# Reading the interface between a minibinder and UPF0251 protein DBX37_02025

The target was the UPF0251 protein DBX37_02025.

Target sequence: MPRPCKRRRICALPGCRRFGVLDGSLKKQPPVIMTLDEFETIRLIDLEGLRQQQSAEQMDVARATVQAIYAEARKKLAICLMQGRELRIEGGEYLLCDGSNQNCRCCHCCKKQ

Starting minibinder sequence: SFLEALKEGKNSIEYRIFYKSKKDAIEFAKLMGAALARVAKDILKKHGIKSIDVIIYPKKGNVYIKLRFSKKDLGKIKLYLINQ

Backbone model:
């Protein structure tokens, strides 16, 4: 049996899981699948402006793990851009943040106070 | 695709967000627009692209992401692509 990957803590499931070219111009190419932990690194680094070390702390993984996840996520975005493929966000080894971790820096579950 | 738009002489590319909630789509568009702009800059870095504008707008029940380049930068890219 393969060893289970450590689950990556994510702030929330995204409300939108599909992204693509305009309707009626979609190609018959398979979608690019971005896992939820990959999407979370994009959100933390590119939207929230966290550094990779800060993101690793929030996701409860090593910094090198975030670097690898983020690099793969960036590659998948590049493929979508260059080949005009739909992106779908699904899967991955993740755990939703319940807001009880004092090291969490996500804006939705930890900052409602 | 980005390359197809460039070959056609367009200075922008437009993406549609598939959504059930307009609020969620706008939040998603902000994230994806920023990420796509960074990726596009990295791809075009060796071709002298300096900036990419990200425009997010709702229209007729959809949310769109528009990536826009300067026409000056577009000209540089078109010449490079033609000479490949």
């Amino acid at each position: 049996m393969p060893r289970p990957c450590k689950r990556r803590r994510i702030c929330a499931l995204p409300g939108c899981r599909r992204f693509g070219v305009l309707d009626g111009s979609l190609k018959k190419q398979p979608p690019v699948i971005m896992t939820l932990d990959e999407f979370e690194t994009i959100r933390l680094i590119d939207l929230e402006g966290l550094r990779q070390q800060q993101s690793a702390e929030q996701m409860d993984v090593a910094r090198a793990t975030v670097q690898a996840i983020y690099a793969e996520a960036r590659k998948k975005l590049a493929i979508c851009l260059m080949q005009g493929r739909e992106l779908r966000i699904e899967g991955g080894e993740y755990l939703l943040c319940d807001g009880s971790n004092q090291n969490c820096r996500c804006c939705h579950c930890c900052k409602k106070q | 695709s980005f390359l197809e738009a460039l070959k056609e002489g367009k200075n922008s590319i437009e993406y549609r967000i598939f959504y059930k909630s307009k609020k969620d789509a706008i939040e998603f568009a902000k994230l994806m627009g920023a990420a796509l702009a960074r990726v596009a800059k990295d791809i075009l870095k060796k071709h002298g692209i300096k900036s990419i504008d990200v425009i997010i707008y709702p229209k007729k029940g959809n949310v769109y992401i528009k990536l826009r380049f300067s026409k000056k930068d577009l000209g540089k890219i078109k010449l490079y692509l033609i000479n490949q």

All structures and effects on binding were computed rather than measured, with each outcome reflecting how a structure prediction model rated the interface.

## Trial 1: I43F

The binder mutation I43F scored about level with the starting design, which remained the reference, the design to beat. Ile43, in the binder's second helix, lay against the target's Ala78 and Met82. Phenylalanine kept a steady contact only with Met82, so the larger hydrophobic side chain brought no evident advantage.

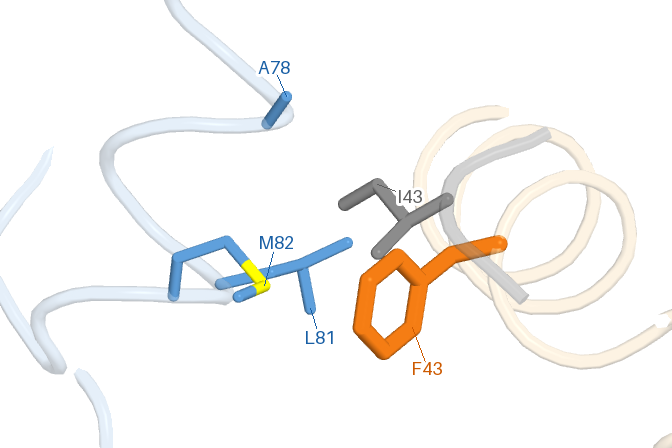
I43F, with the old side chain in gray, the new one in orange, and target residues Ala78, Leu81 and Met82 in blue. Only one of the repeated predictions is pictured each time, with dashes for its possible hydrogen bonds; the text follows the consensus of the predictions, so the two can differ.

## Trial 2: D24T and I43Y

Together, D24T and I43Y left predicted binding essentially unchanged, and neither was kept. At position 24 of the second helix, threonine met the target's Gly15 just as aspartate had. The binder's Tyr43 gave up the contacts with target Ala78 and Met82 and found no lasting replacement. Taken with the previous trial, this suggested that position 43 was fairly tolerant.

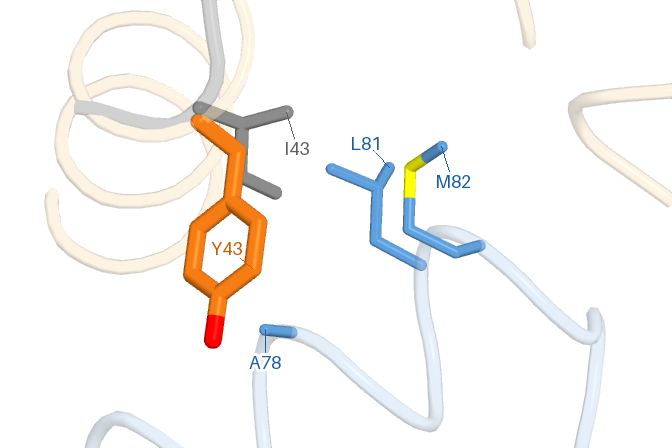
I43Y beside target residues Ala78, Leu81 and Met82.

## Trial 3: F2G and M32H

The variant carrying F2G and M32H scored far below the reference and was discarded. In the reference, Phe2 of the binder's first helix formed a backbone hydrogen bond with target Leu81, while Met32 of the second helix rested against target Phe39. The variant could not be placed reliably on the target, so its contacts were unknown.

Glycine tends to destabilize helices, and histidine is a polar substitute for methionine in a hydrophobic site. Either effect could have contributed, and the trial did not separate them.

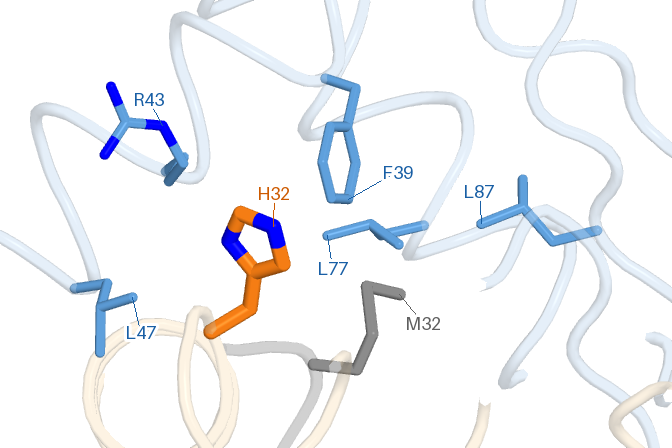
M32H, with the variant superimposed on the reference pose, among target residues Phe39, Arg43, Leu47, Leu77 and Leu87.

## Trial 4: A35Y

A35Y was predicted to impair binding, so the reference stood. Ala35, in the binder's second helix, only grazed the target's Ile42, Asp46 and Leu77. With tyrosine there, no trustworthy arrangement of the complex emerged. Light contact need not mean spare room: the alanine probably faced a gap too shallow for an aromatic ring.

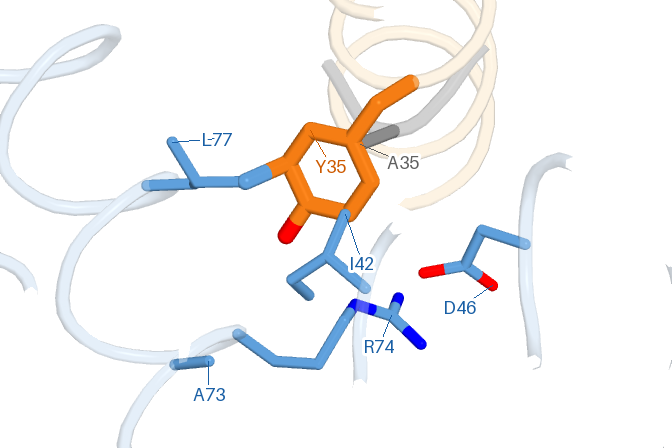
A35Y with target residues Ile42, Asp46, Ala73, Arg74 and Leu77.

## Trial 5: R16I

R16I scored above the reference and took its place. Arg16, in the binder's first strand, made a backbone hydrogen bond with target Gly20. Isoleucine preserved that bond and added contact with target Leu22. Elsewhere, binder Ile13 reached target Val21, and the target's Phe19 gained binder Met32 as a neighbor while losing binder Ile65.

Isoleucine branches at its beta carbon and favors an extended backbone. It plausibly supported the pairing of the two strands while offering the target's leucine a nonpolar partner.

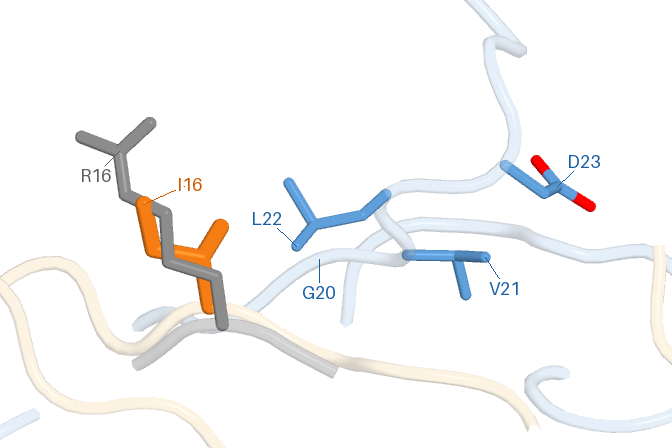
R16I alongside target residues Gly20, Val21, Leu22 and Asp23.

## Trial 6: A25G

A25G made no appreciable difference to predicted binding and was not retained. Ala25, in the binder's second helix, lay just within reach of target Cys16, as did the glycine that replaced it. The methyl group apparently contributed little to the interface.

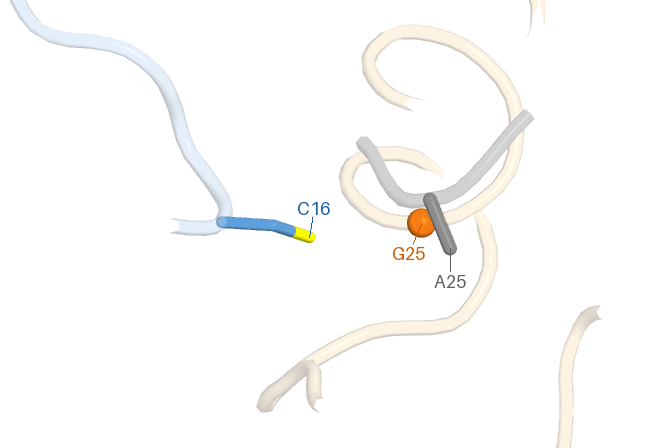
A25G near target residue Cys16.

## Trial 7: L31I

Predicted binding improved with L31I, which joined R16I in the reference. Leu31, in the binder's second helix, touched the target's Phe39, Ile42, Arg43 and Leu47. In this model, isoleucine retained only Phe39 and Arg43. Nearby, however, binder Met32 gained target Leu87 and binder Ala35 settled against target Ile42. Contacts from binder Phe2 to target Leu81 and from binder Glu14 to target Leu22 were lost.

Moving the side chain's branch point may have let the helix seat differently, although this mixture of gains and losses did not clearly explain the improvement.

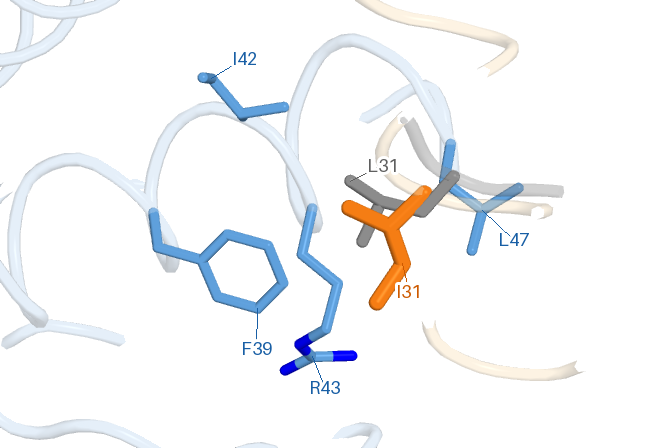
L31I facing target residues Phe39, Ile42, Arg43 and Leu47.

## Trial 8: A35V

With A35V, the design scored below the reference, and alanine stayed. The binder's Ala35 by now sat against target Ile42 and Asp46. Valine kept both and reached target Leu77, and binder Ile31 picked up target Leu47, but binder Met32 lost the target's Phe19 and Leu87.

Both valine and tyrosine had thus fared worse than alanine. A likely reason was that extra bulk at position 35 interfered with the close approach of the helix, at a cost to its neighbors.

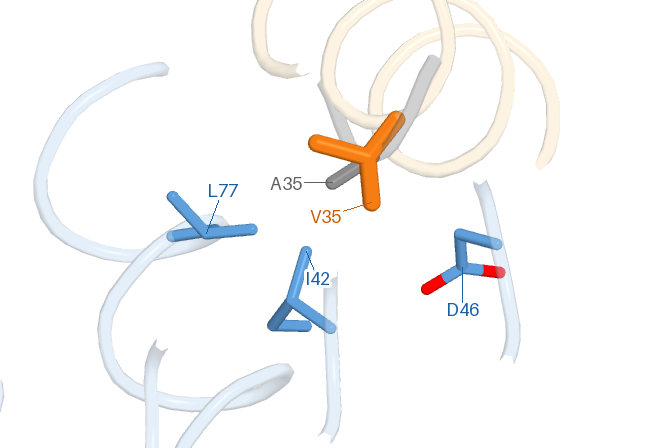
A35V with target residues Ile42, Asp46 and Leu77.

## Trial 9: R38W

The mutation R38W was predicted to impair binding and was dropped. Arg38, in the binder's second helix, lay against target Asp46 and formed a salt bridge with it. Tryptophan still touched the aspartate but had no positive charge to pair with it. Binder Ile31 gained target Leu47 and binder Phe18 lost target Leu26, but the missing salt bridge was the most direct explanation.

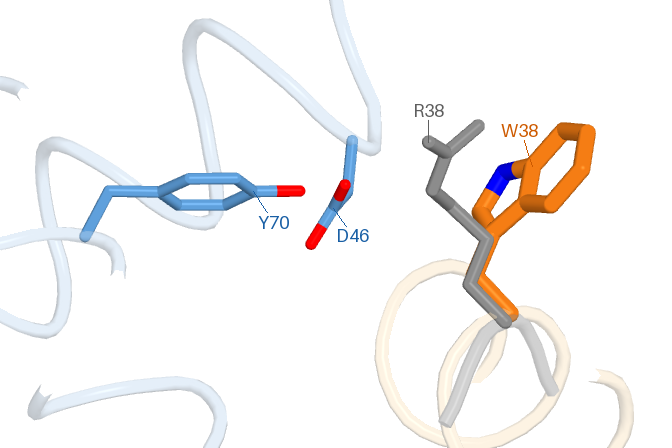
R38W beside target residues Asp46 and Tyr70.

## Trial 10: Y19I

Y19I scored on a par with the reference and was not carried forward. Tyr19, in the loop after the binder's first strand, only brushed target Cys16, whereas isoleucine made fuller contact. As in the previous trial, binder Ile31 gained target Leu47 and binder Phe18 lost target Leu26. Closer packing from this loop appeared to offer little net benefit.

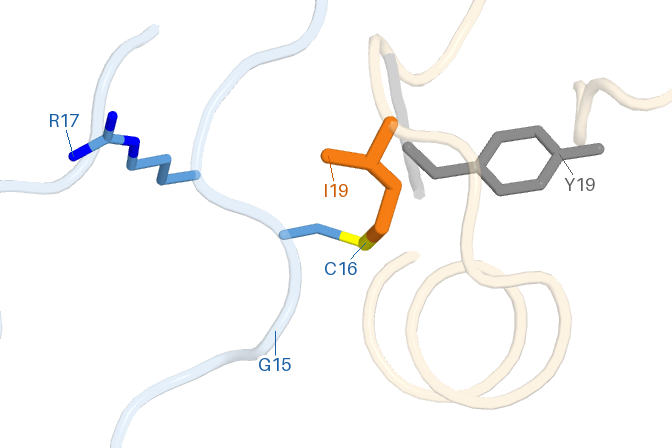
Y19I near target residues Gly15, Cys16 and Arg17.

## Trial 11: F2L

F2L was predicted to improve binding and became part of the reference. Before the mutation, Phe2 in the binder's first helix made only glancing contact with target Leu81 and Met82. Leucine nestled against Leu81 and restored the backbone hydrogen bond to it seen in the starting design, although binder Phe18 lost target Leu26.

Because that bond involved main-chain atoms, the side chain could only have helped it indirectly. The smaller, helix-favoring leucine perhaps let the start of the binder sit closer to the target.

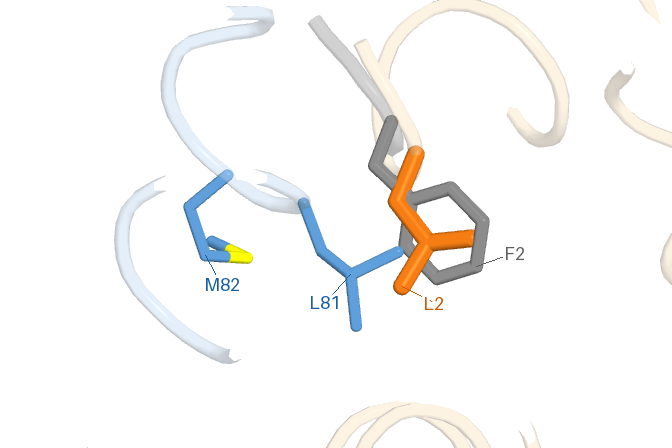
F2L next to target residues Leu81 and Met82.

## Trial 12: I16L and I31E

The combination of I16L and I31E scored below the reference, so both isoleucines remained. In the binder's first strand, Leu16 held the backbone bond to target Gly20 but lost target Leu22. In the second helix, binder Ile31 contacted the target's Phe39, Ile42, Arg43 and Leu47 in the current reference, and glutamate kept all but Ile42. Target Leu77 also exchanged binder Leu36 for Met32, and binder Ala34 lost target Asp46.

Glutamate put a charge in a largely hydrophobic patch without forming a salt bridge to target Arg43, while leucine lacked the contact that isoleucine had added at position 16. Either or both could have caused the decline.

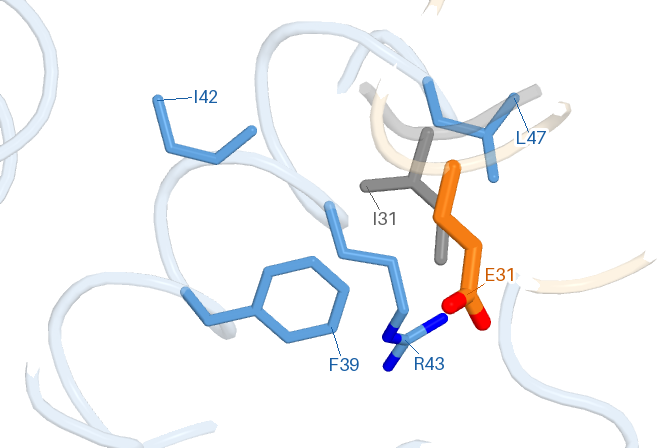
I31E among target residues Phe39, Ile42, Arg43 and Leu47.

## Trial 13: I17Y and F18W

Introducing I17Y with F18W impaired predicted binding, and the reference was unchanged. Both positions lay in the binder's first strand. Ile17 touched target Cys16, and tyrosine extended this to target Arg18 and Phe19. Binder Phe18 had contacted that same Arg18 and Phe19, with a backbone hydrogen bond to Arg18, but tryptophan made no persistent contact with the target. Farther away, binder Ser1 gained target Met82.

Enlarging two adjacent side chains may have disturbed the strand pairing, though neither mutation was tested alone.

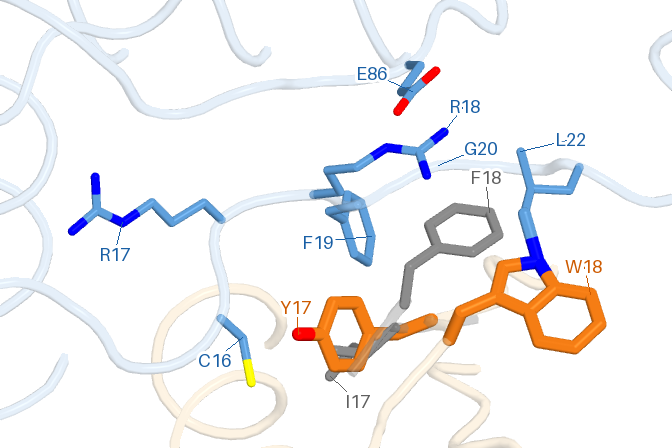
I17Y and F18W with target residues Cys16, Arg17, Arg18, Phe19, Gly20, Leu22 and Glu86.

## Trial 14: F18P and A34I

F18P and A34I together scored above the reference, and both were carried forward. The binder's Pro18 stayed against target Arg18 but lost the contact with target Phe19 and the backbone bond to Arg18, in keeping with proline's lack of an amide hydrogen. In the second helix, binder Ile34 touched target Asp46, as alanine had.

Around them, binder Ile16 gained packing against target Gly20, binder Ile17 moved from target Cys16 to Phe19, binder Phe28 gained target Arg17, and binder Met32 lost target Leu87. Proline might have fixed the end of the strand in a useful shape, or isoleucine might have covered more of the target's surface. The credit could not be assigned to either alone.

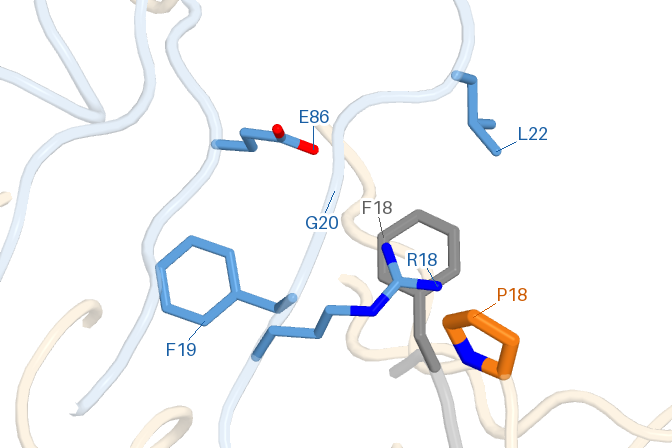
F18P with target residues Arg18, Phe19, Gly20, Leu22 and Glu86.

## Trial 15: I34N and R38H

Pairing I34N with R38H was predicted to impair binding, and neither was kept. The binder's Asn34 replaced packing against target Asp46 with a hydrogen bond to that residue's backbone. Binder Arg38 had made both a salt bridge to Asp46 and a backbone hydrogen bond with target Arg74, whereas histidine merely skimmed Arg74. Binder Met32 also lost target Ile42.

Histidine is shorter than arginine and mostly uncharged at neutral pH. The result echoed R38W and pointed again to the salt bridge, although a cost from I34N could not be excluded.

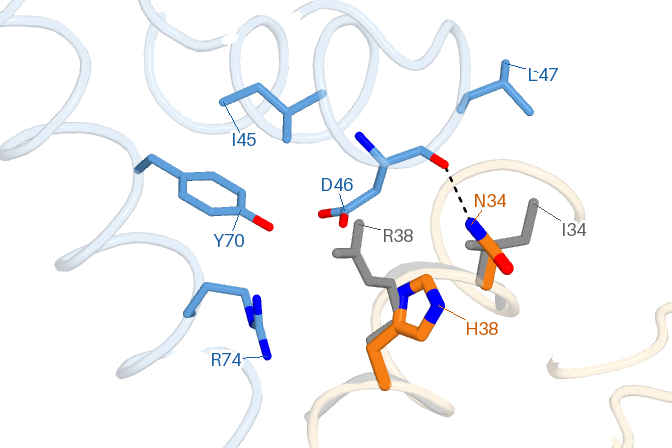
I34N and R38H facing target residues Ile45, Asp46, Leu47, Tyr70 and Arg74.

## Trial 16: S1F

S1F scored about the same as the reference and was not adopted. Ser1, at the binder's N terminus, made only faint contact with the target from Leu81 to Gly84. Phenylalanine lay against the target's Val21, Leu26, Leu81 and Gly84 and formed a backbone hydrogen bond with Met82. Binder Tyr15 also gained a hydrogen bond to the backbone of target Cys80, while binder Glu14 lost target Leu22. The contacts did not explain why this broader footprint brought no gain.

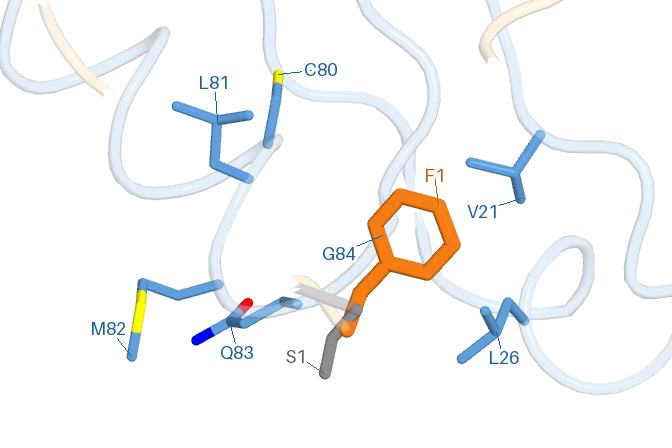
S1F with target residues Val21, Leu26, Cys80, Leu81, Met82, Gln83 and Gly84.

## The resulting design and the target's preferences

The best design came from trial 14 and carried F2L, R16I, F18P, L31I and A34I. It scored far above the starting design, and its interface was predicted with confidence.

Final sequence: SLLEALKEGKNSIEYIIPYKSKKDAIEFAKIMGIALARVAKDILKKHGIKSIDVIIYPKKGNVYIKLRFSKKDLGKIKLYLINQ

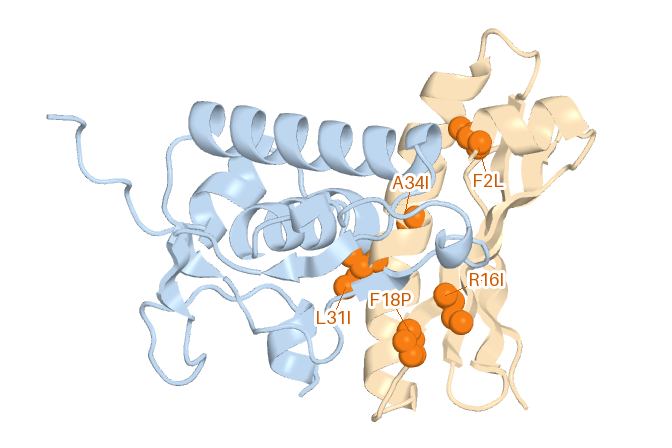
The whole final complex, with the target in pale blue, the binder in pale orange and the side chains that differ from the start as orange spheres.

The predictions favored a binder that paired a strand with the target's Arg18 to Gly20 and laid a hydrophobic helix face across the neighboring surface. On that strand, isoleucine suited position 16, joining a backbone bond to target Gly20 with contact to Leu22, while binder Tyr15 and Ile17 met target Phe19. On the helix, binder Phe28, Ile31 and Met32 gathered around target Phe39, and binder Leu36 and Val39 covered target Leu77 and Leu81. Several of these residues were never varied, so their roles rested on modelled contacts alone.

The predictions also favored leucine at binder position 2, isoleucine over leucine at 31, a small alanine at 35, and arginine at 38 to pair with target Asp46. Binder Pro18 and Ile34 were supported only as a pair, and the mutations tried at 1, 19, 24, 25 and 43 made little difference. The clearest things to avoid were added bulk at 35 and loss of the positive charge at 38. Less certainly, since they were tested only in pairs, the predictions disfavored glycine at 2, leucine at 16, larger aromatics at 17 and 18, and polar or charged side chains at 31 and 32.